Sequence edits to a nanobody against Colwellia Cas2

The target was the CRISPR-associated endoribonuclease Cas2 from an unclassified Colwellia.

Target sequence: MPQSYLICYDIRNPKRLQKVHKVIIHYGVLLQFSVYYGLMEQHTLKEMVDKLITIINDKEDDIRIYPIHGSTLENWPKEGFSGNDKFLLLN

Starting nanobody, numbered sequentially along the chain: QVQLVESGGGSVQAGGSLRLSCAASGTTLNGYTMGWFRQAPGKEREGVAALFTGLGITYYADSVKGRFTVSLDNAKNTVYLQMNSLKPEDTALYYCAAKIGYYLGRRGEDDFDYWGQGTQVTVSA

Predicted starting complex, target first:
Amino acid sequence: MPQSYLICYDIRNPKRLQKVHKVIIHYGVLLQFSVYYGLMEQHTLKEMVDKLITIINDKEDDIRIYPIHGSTLENWPKEGFSGNDKFLLLN
Amino acid sequence: QVQLVESGGGSVQAGGSLRLSCAASGTTLNGYTMGWFRQAPGKEREGVAALFTGLGITYYADSVKGRFTVSLDNAKNTVYLQMNSLKPEDTALYYCAAKIGYYLGRRGEDDFDYWGQGTQVTVSA
């Protein structure tokens, strides 16, 4: 069964940032700058992580992926999030 | 809430093996980054190994790569560190640590929220 994840990143190089962005947009939707929401099964999450590992610089970059409960999205700032129903429709 | 208890430490001769255990309570470990750290007397604590629990992705310090293996037993909610070909320089207090989520990049030990009390490993020449 798919699970909800919050994907946050801080990439210190513009070329790497573009590559990271191009990967992440296939796995989730934007909540706010550098923060994405994804609904993924474990194998799909691993696929994304494997791609991101080949791109980032371990010393400079930071990507964090948090499993979240559905209620977490209910508390997200209204201005920065419009995707709750949209994610449910994508099931 | 999350409590981590290490066990399996002891004294061995160089070339020997030990398996450390880190039993977790208060949550399942799904979605966690688990880490093993060690601190020798007079030195700073250093990362030894890490595991992204649900993904099976592992990391090792260069000094232990090929000798140590981290693993998870989901049924027992327990993380293991299998330490083979032990050397005197592996002598340290070993800690298990946990942080929710998966971290790509380097954040050091201050990114971990839960820590065990440690288990002593002593390797004699």
């Amino acid at each position: 069964m798919p699970q909800s994840y919050l994907i946050c990143y801080d990439i210190r190089n513009p070329k790497r940032l573009q590559k990271v962005h191009k990967v992440i947009i296939h796995y989730g939707v934007l909540l706010q700058f550098s923060v994405y929401y994804g609904l993924m099964e474990q194998h799909t999450l691993k696929e994304m992580v494997d791609k991101l590992i080949t791109i980032i610089n371990d010393k400079e970059d930071d990507i964090r992926i948090y499993p979240i409960h559905g209620s977490t999205l209910e508390n997200w700032p209204k201005e920065g999030f419009s995707g709750n129903d949209k994610f449910l429709l994508l099931n | 809430q999350v409590q981590l208890v290490e066990s399996g430490g002891g004294s061995v001769q160089a070339g020997g093996s030990l398996r450390l255990s880190c039993a977790a309570s208060g949550t399942t470990l799904n979605g966690y980054t688990m880490g093993w750290f060690r601190q020798a007397p007079g030195k700073e604590r250093e990362g030894v190994a890490a595991l992204f629990t649900g993904l099976g992705i592992t990391y090792y310090a260069d000094s232990v790569k090929g000798r140590f293996t981290v693993s998870l037993d989901n049924a027992k909610n327990t993380v293991y560190l299998q330490m083979n070909s032990l050397k005197p320089e592996d002598t340290a207090l070993y800690y298990c640590a946990a942080k929710i989520g998966y971290y790509l990049g380097r954040r050091g030990e201050d990114d971990f929220d839960y820590w065990g009390q440690g288990t002593q490993v002593t390797v004699s020449a």

All structures, and every gain, loss or lack of change described here, were computed rather than measured.

Round 1 tested G101L in the binder's CDR3, and predicted binding was sharply reduced. The glycine had only grazed target I65, Y66 and P67, at the edge of a strand. The leucine variant could not be placed reliably on the target, suggesting that the site had little room for a side chain or depended on the backbone freedom of glycine.

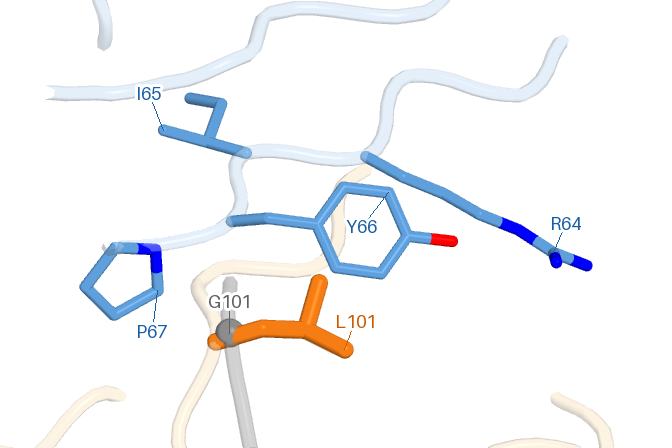
G101L beside target R64, I65, Y66 and P67, with the old side chain in gray, the new one in orange and target residues in blue. Here and below, any dashes link polar atoms that lie close in one sampled model; some don't hold up in repeat predictions, and the text doesn't count them.

In round 2, G101H also gave a large predicted loss. Unlike glycine, histidine hydrogen-bonded to target R64 and lay against R64 and Y66. Binder Y103 gained contact with target D62, while binder I100 lost target P67. The added contacts apparently did not compensate for disturbing the fit of the loop.

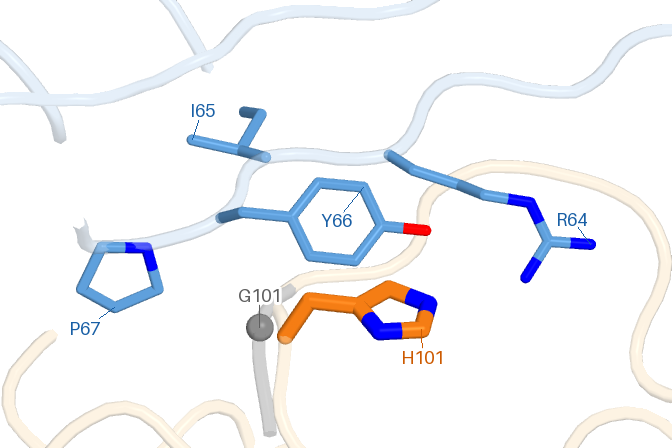
G101H with target R64, I65, Y66 and P67.

L104N, the CDR3 edit in round 3, was predicted to weaken binding greatly. The leucine had rested against target V49, L52 and I63, bridging a helix and a strand, while its backbone hydrogen-bonded to that of I63. No dependable complex was obtained with asparagine, whose polar amide was probably a poor match for this hydrophobic patch.

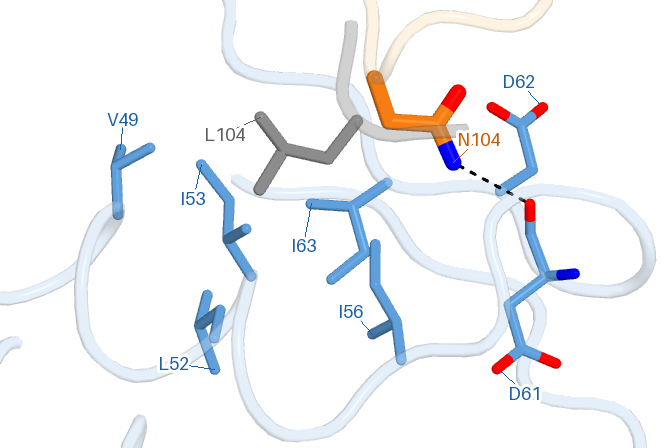
L104N with target V49, L52, I53, I56, D61, D62 and I63.

Round 4 introduced G31D in CDR1, and predicted binding was improved. Where glycine had merely brushed target P67, aspartate formed hydrogen bonds to target Y5 and Q42 and made close contact with Y5 and P67. A short carboxylate can accept hydrogen bonds from both a tyrosine hydroxyl and a glutamine amide, which plausibly accounted for the gain. This variant became the incumbent.

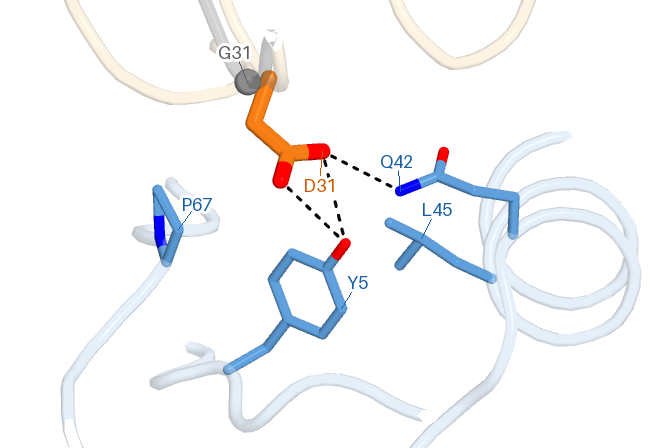
G31D with target Y5, Q42, L45 and P67.

With Y102W in round 5, predicted binding was weaker than for the incumbent. Tryptophan preserved this CDR3 tyrosine's contacts with target L45 and I65, including the backbone hydrogen bond to I65, and also reached target Y5. However, binder D31 lost its hydrogen bonds to Y5 and Q42, so the larger ring may have crowded the neighboring polar site.

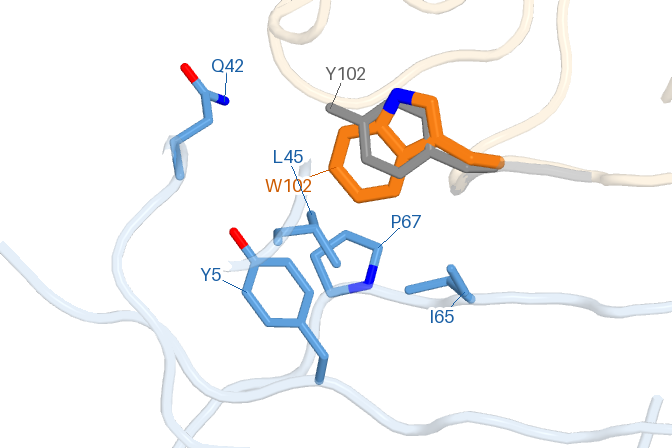
Y102W with target Y5, Q42, L45, I65 and P67.

Round 6 placed I57R in CDR2 and left predicted binding essentially unchanged. Isoleucine had lain along the target helix at K46, V49 and I53. Arginine retained I53 and exchanged the rest for a salt bridge with target D50. The charge pair seemed to roughly offset the lost packing, and the incumbent kept I57.

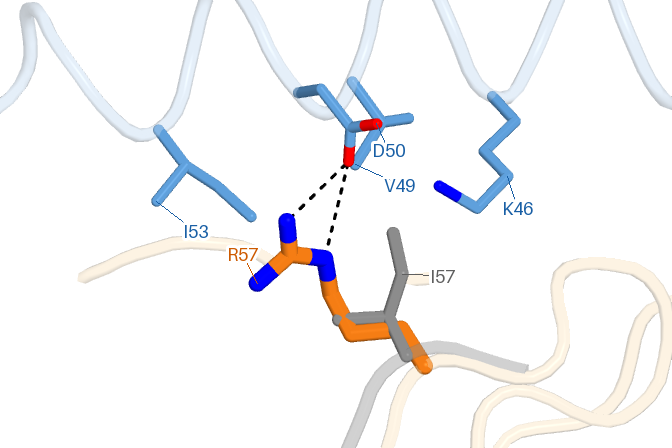
I57R with target K46, V49, D50 and I53.

Y102V produced a large predicted loss in round 7. Valine maintained the backbone hydrogen bond and side-chain contact with target I65 but no longer reached target L45, and binder I57 lost target K46. Backbone pairing thus appeared insufficient without a side chain able to span from the strand to the helix.

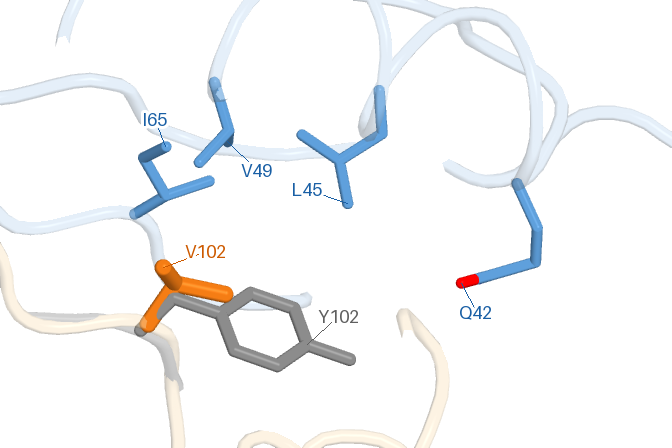
Y102V with target Q42, L45, V49 and I65.

In round 8, the CDR2 edit Y59G made no appreciable difference to predicted binding. The tyrosine had only skimmed target I53, and glycine made no persistent contact. The salt bridge between binder D111 and target R64 also disappeared, suggesting that neither interaction was essential. The edit was not carried forward.

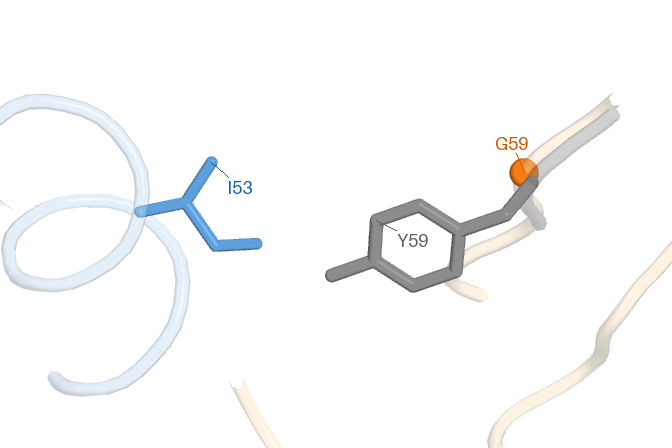
Y59G with target I53.

Round 9 tested Y102L, which was predicted to diminish binding substantially. Leucine kept the contacts with target I65 but met target V49 in place of L45. Binder D31 lost its packing against target Y5 and its hydrogen bond to Q42, and binder I57 lost target K46. Hydrophobicity alone did not seem to replace the length and flat shape of tyrosine.

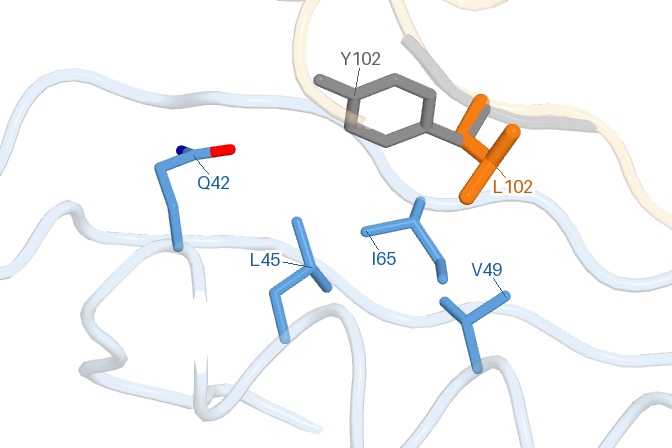
Y102L with target Q42, L45, V49 and I65.

Predicted binding was reduced by R106F, the CDR3 edit in round 10. The arginine had formed a backbone hydrogen bond with D58 in a target loop, whereas phenylalanine made only glancing contact there. Binder R107 also came close to the similarly charged target R64. An uncharged aromatic ring was probably ill suited to this loop, which carries the acidic D58, E60 and D61.

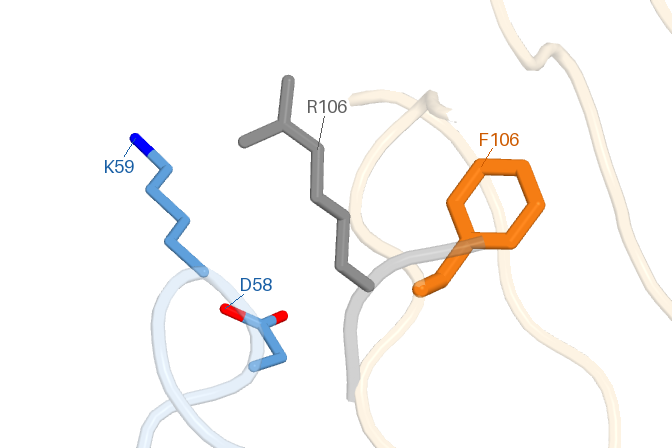
R106F with target D58 and K59.

Round 11 introduced Y103V in CDR3, and the result was a predicted gain. The tyrosine had lain against target R64 and Y66, while valine only lightly touched target D62, I63 and R64. Binder K99 also came near R64, a pairing of like charges. These contacts did not explain the gain, although a β-branched residue may have favored an extended backbone between binder Y102 and L104, both paired with the target strand. The variant, now carrying G31D and Y103V, became the incumbent.

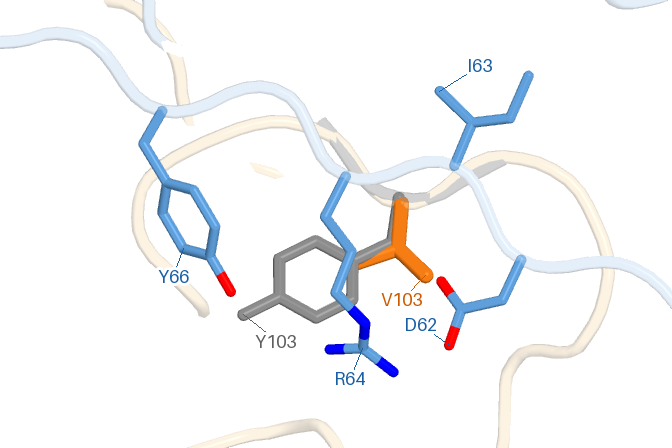
Y103V with target D62, I63, R64 and Y66.

In round 12, Y102K was predicted to weaken binding severely. The tyrosine had covered target L45 and I65 and paired with the I65 backbone, but the position of the lysine variant on the target remained uncertain. Placing a flexible, charged side chain against these nonpolar residues was a likely cause.

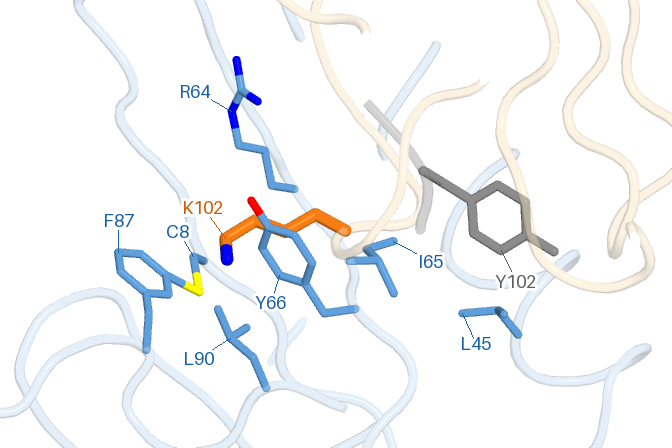
Y102K laid onto the earlier design's pose, with target C8, L45, R64, I65, Y66, F87 and L90.

R106K, in round 13, left predicted binding about the same. In this incumbent, the arginine made backbone hydrogen bonds with target D58 and D61, contacted K59 and E60, and hydrogen-bonded to the E60 backbone. Lysine preserved all but the E60 interactions. Together with R106F, this suggested that a long, positive side chain mattered more than the guanidinium group itself. The incumbent retained R106.

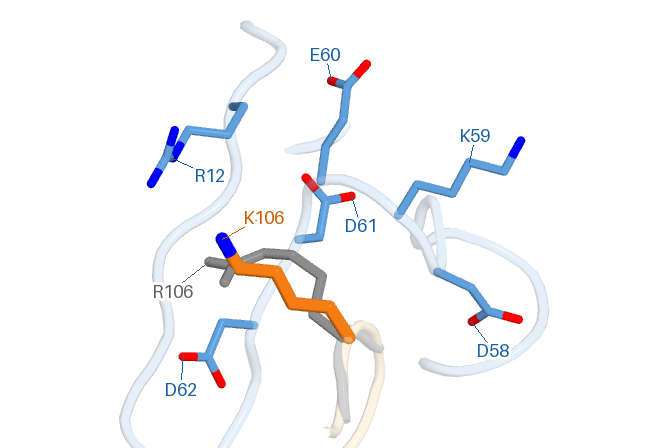
R106K with target R12, D58, K59, E60, D61 and D62.

Round 14 tested G101F, and predicted binding was much weaker. Phenylalanine settled against target Y66, which glycine had scarcely met, but binder I100 lost target P67 and binder L104 lost target I53. Binder K99 moved away from target R64, with no evident benefit. As with leucine and histidine, a bulky side chain here appeared incompatible with the preferred seating of CDR3.

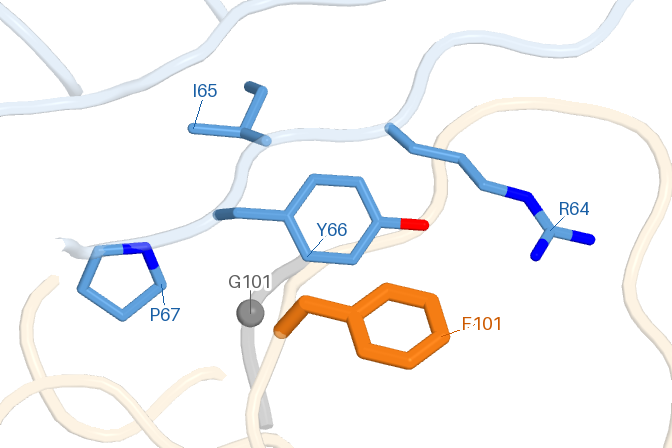
G101F with target R64, I65, Y66 and P67.

Round 15 applied Y102L to the incumbent containing V103, and predicted binding was again greatly reduced. Leucine retained the backbone hydrogen bond with target I65 but lost the tyrosine's packing against L45 and I65, and binder L104 lost target I53. The preference for tyrosine therefore held with either neighbor at position 103.

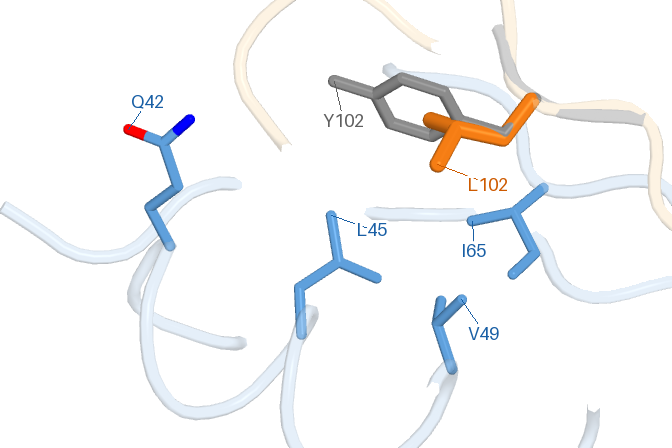
Y102L with target Q42, L45, V49 and I65.

In round 16, G54I in CDR2 was predicted to diminish binding. Glycine had made only marginal contact with target Q42, whereas the isoleucine pressed against it and hydrogen-bonded to it through the backbone. The added contacts did not account for the loss, though a β-branched, nonpolar residue may have strained the loop or suited the polar surroundings poorly.

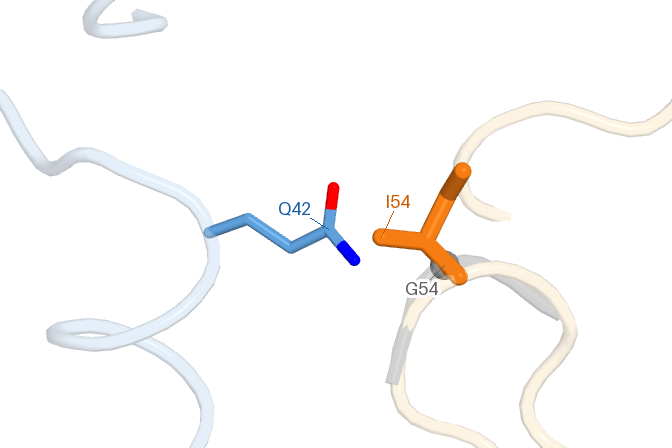
G54I with target Q42.

A large predicted loss followed L55N in round 17. This CDR2 leucine had covered L45, K46 and V49 on the target helix, and asparagine retained only K46. As at position 104, a polar amide seemed unable to stand in for leucine against a hydrophobic surface.

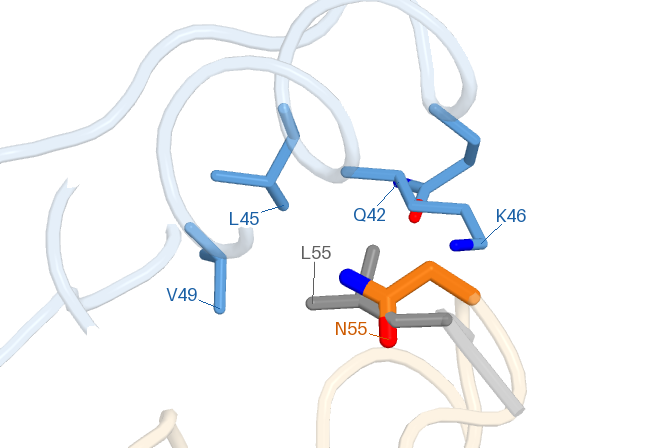
L55N with target Q42, L45, K46 and V49.

Round 18 tested G54N, and predicted binding was effectively unchanged. Asparagine made fuller contact with target Q42 than glycine had, while binder R106 lost its interactions with target E60. Asparagine is polar and can adopt many of the backbone conformations open to glycine, which may explain why it was tolerated better than isoleucine. The incumbent kept G54.

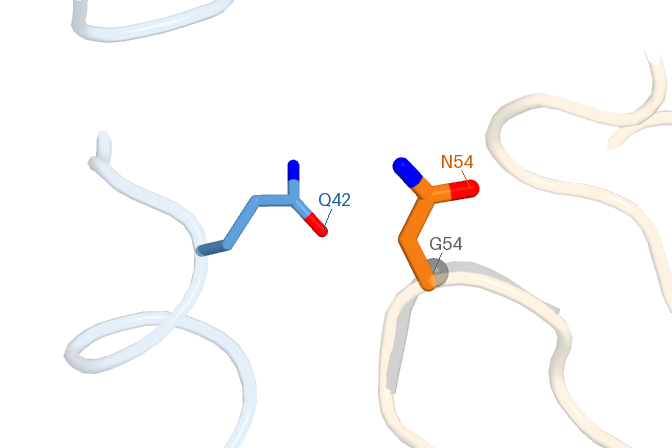
G54N with target Q42.

The best design overall was the incumbent from round 11, which differed from the start by G31D and Y103V. Its predicted binding was much stronger than that of the starting nanobody, and its interface was modelled with confidence.

Final sequence: QVQLVESGGGSVQAGGSLRLSCAASGTTLNDYTMGWFRQAPGKEREGVAALFTGLGITYYADSVKGRFTVSLDNAKNTVYLQMNSLKPEDTALYYCAAKIGYVLGRRGEDDFDYWGQGTQVTVSA

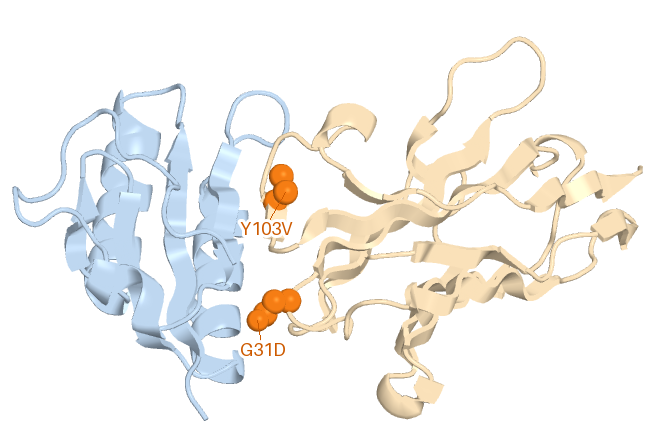
The final complex, with the target in pale blue, the binder in pale orange and side chains that differ from the start as orange spheres.

Overall, the predictions favored a binder whose CDR3 paired with the target strand at I63 and I65 while covering the hydrophobic face of the adjacent helix. Binder Y102, L104 and L55 carried this interface. Position 102 preferred tyrosine, reaching both target L45 and I65, over larger, smaller or charged side chains. Positions 104 and 55 favored nonpolar leucine over asparagine, the former against target V49, L52, I53 and I63 and the latter against L45, K46 and V49.

Around this core, the predictions favored aspartate at binder position 31 for target Y5 and Q42, glycine at 101, valine over tyrosine at 103, and arginine or lysine at 106 beside the acidic target loop. Positions 57 and 59 tolerated the replacements tried, and 54 accepted asparagine. They disfavored bulk at 101, any tested replacement of Y102, polar residues on the hydrophobic patch, phenylalanine at 106 and isoleucine at 54, even where an edit added contacts of its own.